Student: A phenylalanine on one helix of this Bacillota acyl carrier protein is ringed by antibody side chains. Here are the sequences, each chain numbered sequentially.

Target: MLEKFADIISQQLHVAPGTVITEETNFKQDLRADSFELMELVMALEDEFGLKIEDDEFENFETVGDVLEYIRSQGIDE

Starting antibody Fv: VH: EVQLVQSGAEVKKPGESLKISCKASGYISISDFIGWVRQMPGKGLEWMGIILPNFGDTRYSPSFQGQVTISADKSISTAYLQWSSLKASDTAMYYCARGKLKEGPMAYWGQGTLVTVSS VL: DIQMTQSPSSLSASVGDRVTITCQASQDISSYLNWYQQKPGKAPKLLIYDASSLHTGVPSRFSGSGSGTDFTLTISSLQPEDIATYYCQQVYNRTLLTFGQGTKVEIK

Tutor: That is the target's Phe36, near Met39, Met43 and several acidic residues. I label antibody residues heavy or light; unlabelled ones are the target's. All structures and effects on binding here come from computation, not experiment. Each mutant is compared with the parent, the best design so far.

Student: What does heavy p.Arg59Trp/light p.Arg94His do? Heavy Arg59 forms a salt bridge with Asp34 and leans on Phe36, while light Arg94 touches Met43.

Tutor: It is predicted to diminish binding, and no reliable binding pose emerges. Losing the salt bridge may matter, but either substitution could be responsible.

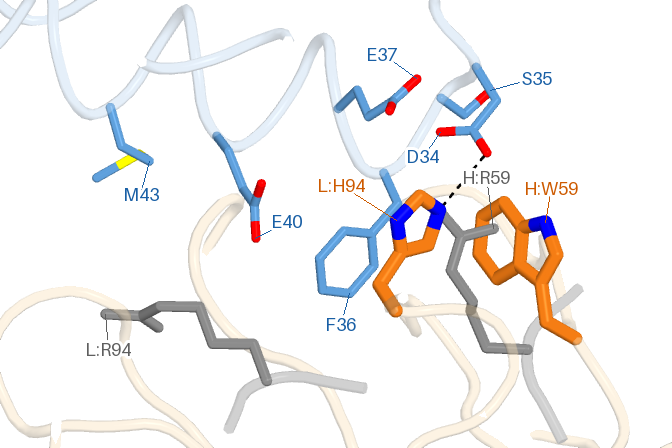
Heavy p.Arg59Trp/light p.Arg94His near Asp34, Phe36 and Met43, with old side chains gray, new ones orange and target residues blue. These views use one predicted model apiece and draw its polar contacts as dashes; only those that persist from model to model count as bonds in the text.

Student: And heavy p.Ile50Leu/heavy p.Leu101Phe? Both original residues touch Phe36, and heavy Leu101 also meets Met39.

Tutor: This is a predicted gain, and becomes the parent. Heavy Leu50 stays against Phe36, while heavy Phe101 keeps the leucine's partners and reaches Glu40. The ring may cover this patch more fully, though the substitutions' effects are not separated.

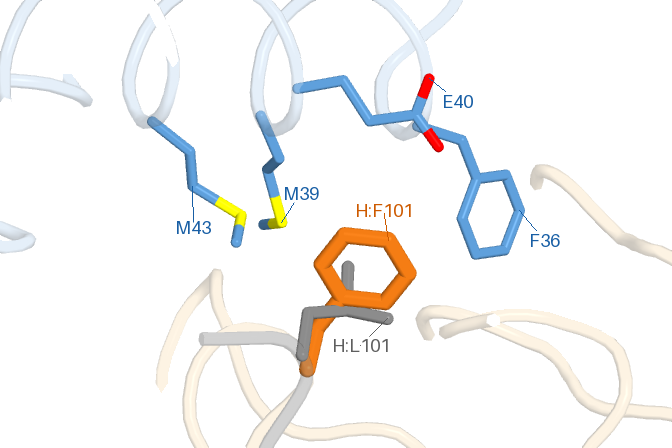
Heavy p.Leu101Phe with Phe36, Met39 and Glu40.

Student: What about heavy p.Thr58Met/heavy p.Lys102Leu? Heavy Thr58 grazes Phe36. Heavy Lys102 lies along Met43, pairs with Glu46 and hydrogen-bonds to the Ile53 backbone.

Tutor: Expect a weaker binder. Heavy Met58 still only grazes Phe36, and heavy Leu102 shifts to Met39, Val42 and Phe58. Nearby, heavy Phe55 gains Met39 and the heavy Ser31 backbone bonds to Asp55, but heavy Phe101 loses Glu40. The new contacts probably cannot replace the lysine's polar bonds.

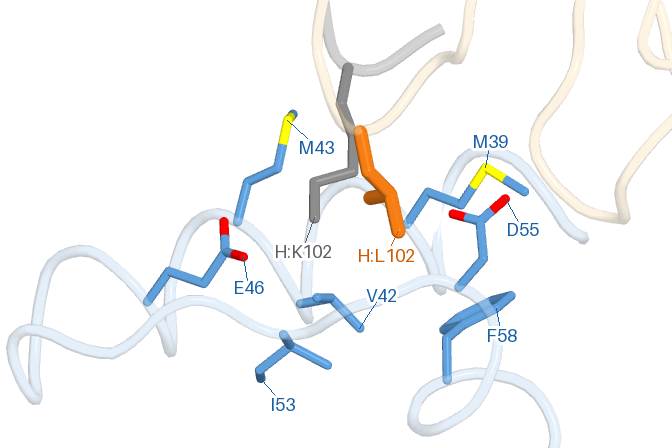
Heavy p.Lys102Leu among Met39, Val42, Glu46, Ile53 and Phe58.

Student: Take heavy p.Phe101Leu/heavy p.Lys102Arg, replacing the ring on Phe36, Met39 and Glu40 and the lysine bound to Glu46.

Tutor: That is predicted to be deleterious. The arginine keeps the lysine's contacts and adds a salt bridge to Asp55, while the leucine loses Glu40. Removing the ring may outweigh the added bridge, or arginine may fit less well.

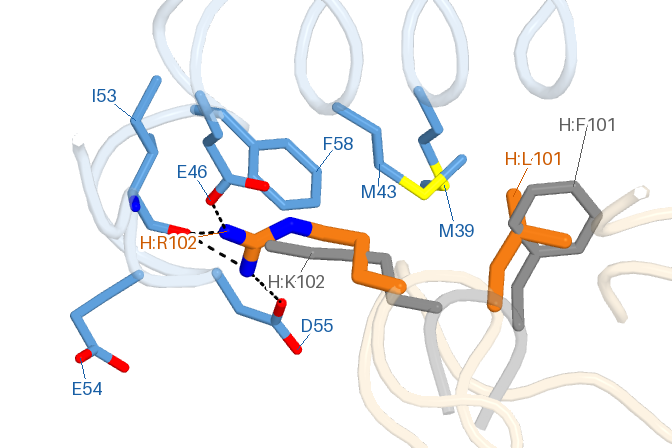
Heavy p.Phe101Leu/heavy p.Lys102Arg with Met39, Met43, Glu46 and Asp55.

Student: Heavy Ser29 hydrogen-bonds to Asp55, and light Thr95 rests on Phe36. How does heavy p.Ser29Asp/light p.Thr95Asp fare?

Tutor: It brings a large predicted loss. Heavy Asp29 puts negative charge beside Asp55, and light Asp95 has no lasting target contact. Repulsion from this acidic surface plausibly compounds the lost contacts.

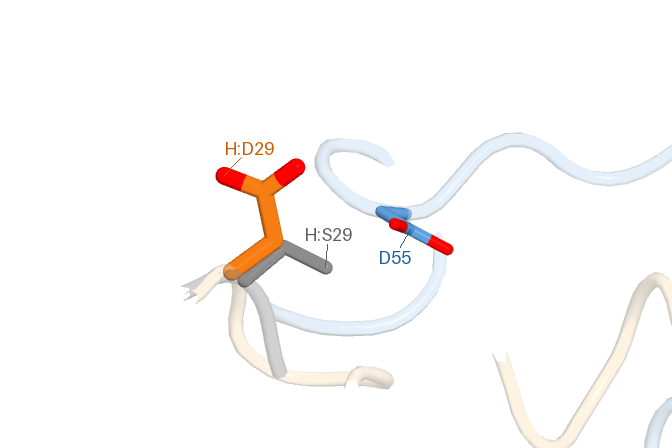
Heavy p.Ser29Asp beside Asp55.

Student: And heavy p.Leu50Phe, where the leucine touches Phe36?

Tutor: It is predicted to diminish binding. The ring still touches Phe36, so the contacts offer no explanation; perhaps it is too bulky here.

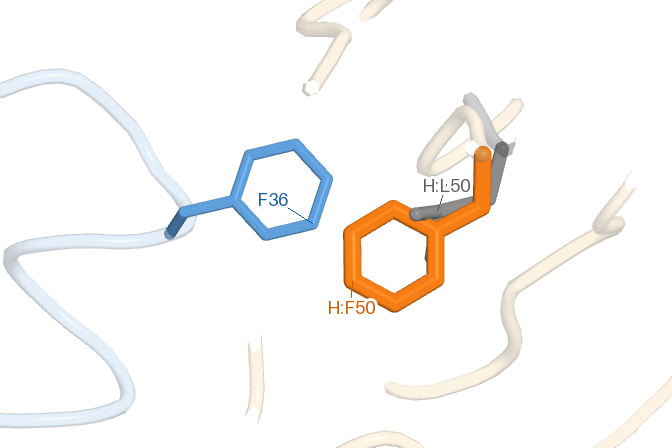
Heavy p.Leu50Phe beside Phe36.

Student: What of heavy p.Leu52Ile/heavy p.Phe101Asn? Both parent residues contact Phe36 and Met39; the leucine also meets Ser35, and the ring Glu40.

Tutor: This mutant is expected to be a much weaker binder, and its placement is uncertain. A small polar amide probably suits that greasy patch poorly, although isoleucine's different branching could contribute.

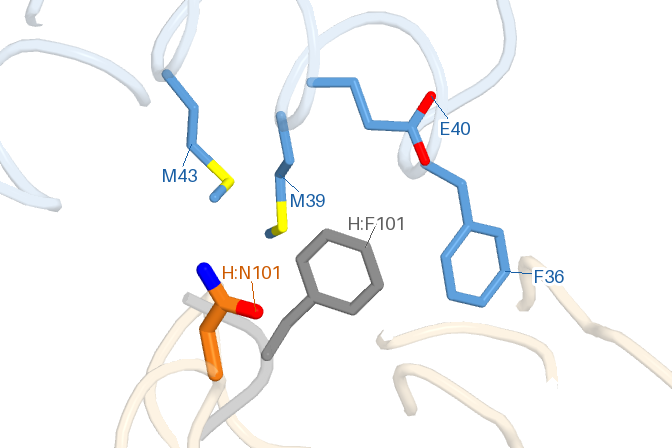
Heavy p.Phe101Asn overlaid on the parent's pose, with Phe36, Met39 and Glu40.

Student: Heavy Asp57 touches Phe36 and hydrogen-bonds to both the side chain and backbone of Ser35, close to the like-charged Asp34. What does heavy p.Asp57Asn do?

Tutor: It is predicted to be deleterious. Asparagine removes the charge conflict and keeps Phe36 and the Ser35 side chain, but loses the backbone bond. A carboxylate is a strong acceptor, and that bond seems worth more than the repulsion costs.

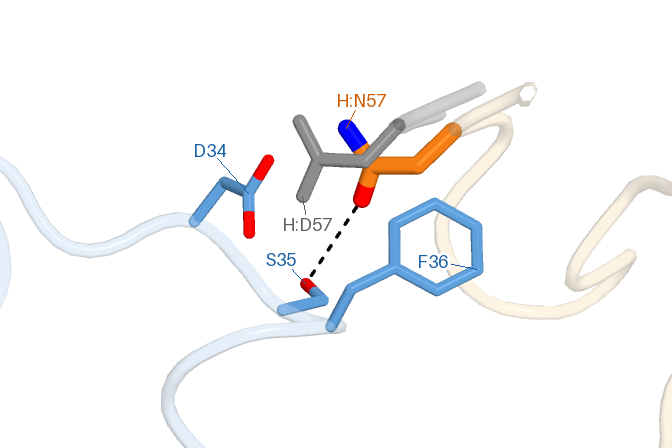
Heavy p.Asp57Asn with Asp34, Ser35 and Phe36.

Student: Consider heavy p.Ser29Arg/light p.Thr95Asn, replacing the serine bonded to Asp55 and the threonine on Phe36.

Tutor: The result is a predicted loss. The arginine finds no stable partner despite its complementary charge, and the asparagine trades Phe36 for a hydrogen bond to Glu40. That bond apparently does not make up for the original contacts.

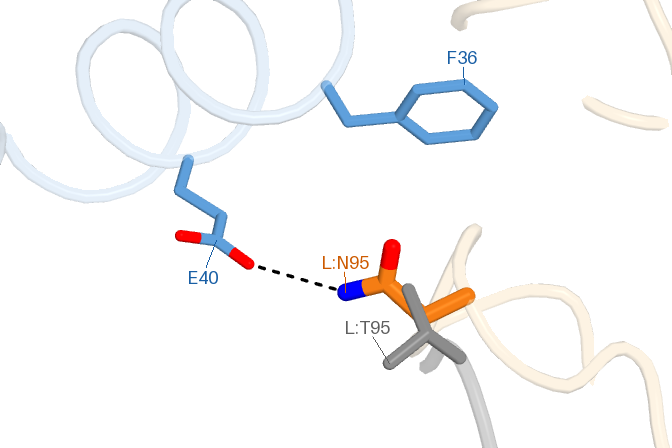
Light p.Thr95Asn with Phe36 and Glu40.

Student: What about light p.Leu97Arg? That leucine makes no consistent contact with the target.

Tutor: It is predicted to boost binding, and joins the parent. The arginine makes none either, so contacts do not explain the gain. Long-range attraction to the acidic target or an effect on loop shape is possible.

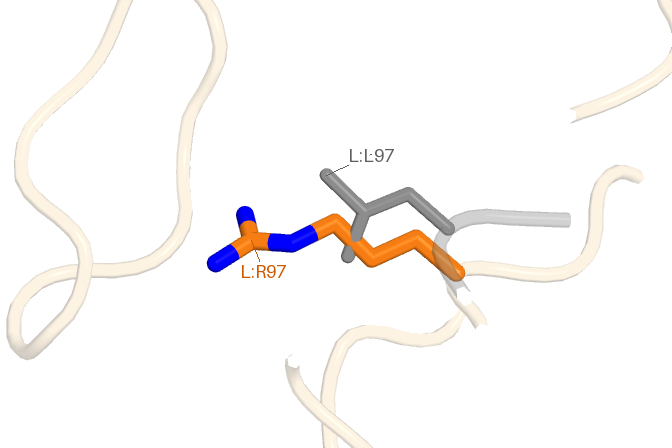
Light p.Leu97Arg, with no target residue close enough to draw.

Student: And heavy p.Ser29Gly/heavy p.Phe101Met? In this parent, the serine bonds to Asp55 and the ring touches Phe36 and Met39.

Tutor: We expect a weaker binder. Methionine keeps both of the ring's partners, but glycine loses Asp55. The missing hydroxyl or the more flexible methionine could account for it.

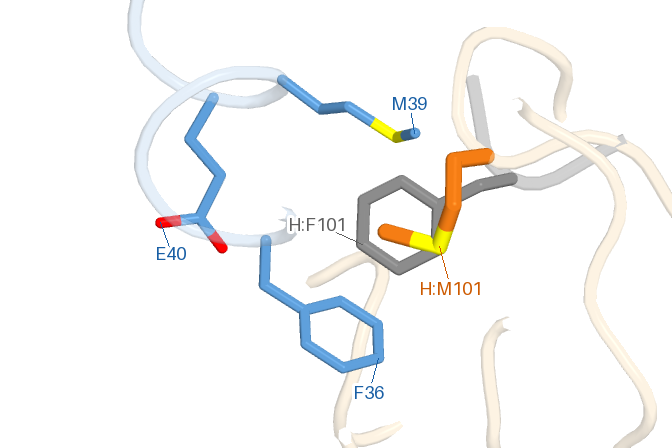
Heavy p.Phe101Met with Phe36, Met39 and Glu40.

Student: How does heavy p.Arg59Phe fare, replacing the arginine that meets Asp34 and Phe36?

Tutor: It is predicted to be strongly deleterious, with no trustworthy pose. This substitution stands alone, which suggests the arginine matters: a ring could touch Phe36 but cannot form a salt bridge with Asp34.

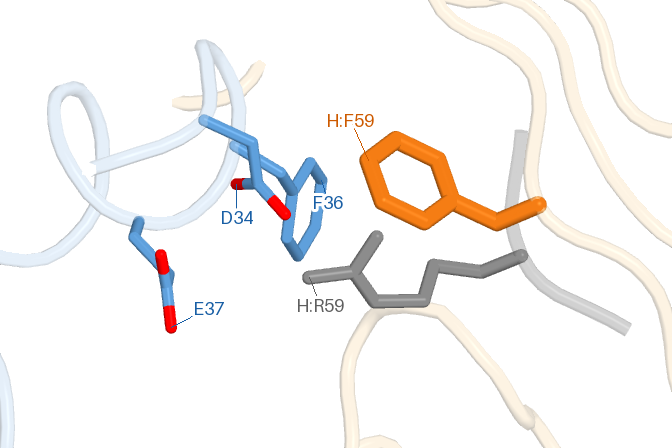
Heavy p.Arg59Phe near Asp34 and Phe36.

Student: What about heavy p.Leu50Ile/light p.Val91Ser? The leucine touches Phe36, and the valine has no regular target partner.

Tutor: The pair is predicted to be beneficial and is carried forward. The restored isoleucine touches Phe36, and the serine stays out of contact. Heavy Leu52 loses Met39, while heavy Asp57 no longer crowds Asp34. That eased repulsion might help, but neither substitution can be credited alone.

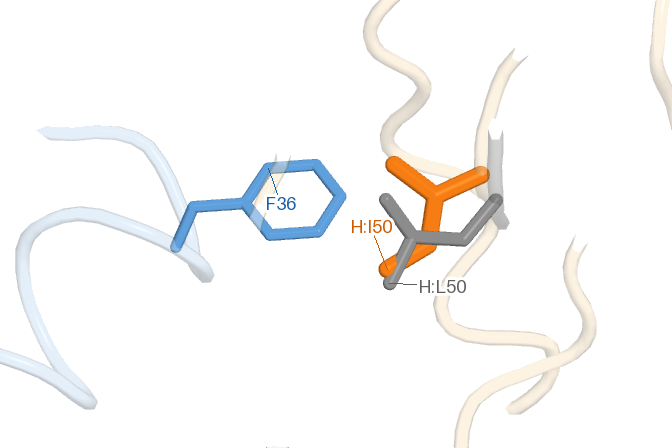
Heavy p.Leu50Ile beside Phe36.

Student: And heavy p.Asp57Gly/heavy p.Arg59Phe? The aspartate bonds to Ser35, the arginine to Asp34, and both touch Phe36.

Tutor: That gives a large predicted loss, and the model cannot place the antibody with confidence. Neither replacement can make those side-chain bonds, so this edge of the site probably loses its anchors.

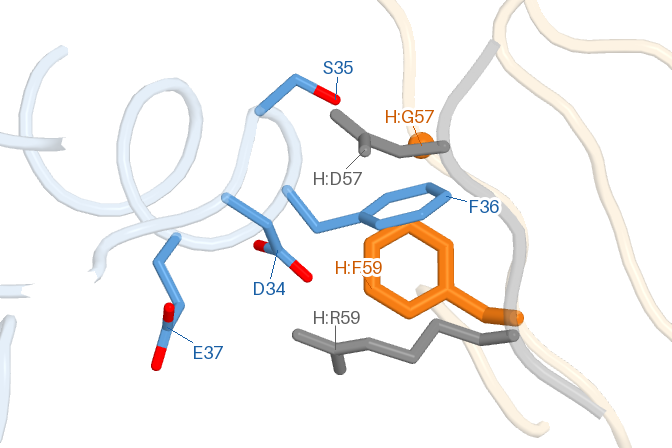
Heavy p.Asp57Gly/heavy p.Arg59Phe overlaid on the parent's pose, with Asp34, Ser35 and Phe36.

Student: What does heavy p.Lys102Val do, given the lysine's contacts with Met43, Glu46 and the Ile53 backbone?

Tutor: It is predicted to diminish binding sharply. Valine keeps only Met43, though heavy Leu52 regains Met39. A short, uncharged side chain cannot supply the salt bridge or the backbone hydrogen bond, which likely explains the drop.

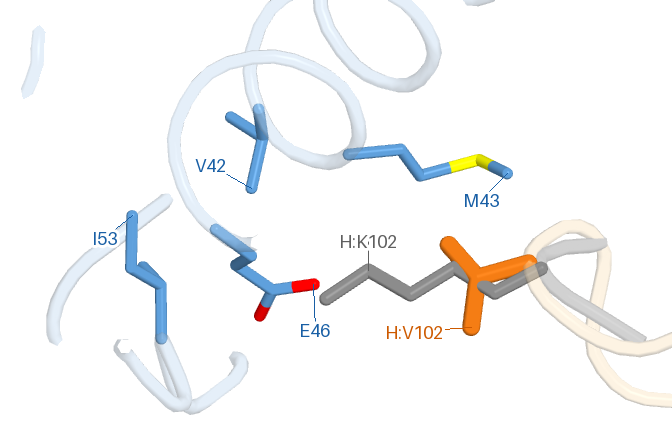
Heavy p.Lys102Val with Met43, Glu46 and Ile53.

Student: Which design comes out best?

Tutor: The one carrying heavy p.Leu101Phe/light p.Val91Ser/light p.Leu97Arg. It is expected to be a much stronger binder than the start, with moderate confidence in the modelled interface.

Its sequence: VH: EVQLVQSGAEVKKPGESLKISCKASGYISISDFIGWVRQMPGKGLEWMGIILPNFGDTRYSPSFQGQVTISADKSISTAYLQWSSLKASDTAMYYCARGKFKEGPMAYWGQGTLVTVSS VL: DIQMTQSPSSLSASVGDRVTITCQASQDISSYLNWYQQKPGKAPKLLIYDASSLHTGVPSRFSGSGSGTDFTLTISSLQPEDIATYYCQQSYNRTLRTFGQGTKVEIK

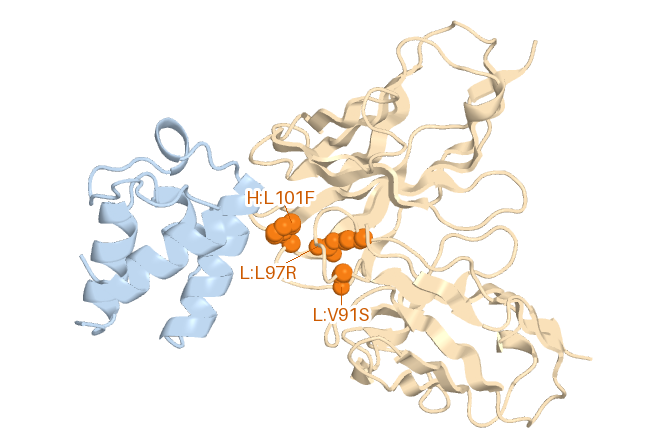
The final complex, with the target pale blue, the binder pale orange and side chains differing from the start as orange spheres.

Student: So what does this target want from a binder?

Tutor: The predictions favor a close-fitting surround for Phe36: aliphatic heavy Ile50 and heavy Leu52, light Thr95, and aromatic heavy Phe101, which extends to Met39 and Glu40. Heavy Ile30 and heavy Phe55 cover Phe58, though neither is varied here.

Around that core they favor well-placed polar groups: heavy Arg59 for Asp34, heavy Asp57 for Ser35, heavy Lys102 for Glu46 and the Ile53 backbone, and heavy Ser29 for Asp55. Outside direct contact, light Arg97 helps, and light Ser91 may.

They argue against swapping those charged anchors for hydrophobic or neutral residues, putting a ring at heavy position 50, or adding negative charge beside Asp55. Mutants that replace heavy Ser29 or heavy Phe101 also consistently bring predicted losses, although always with another substitution alongside.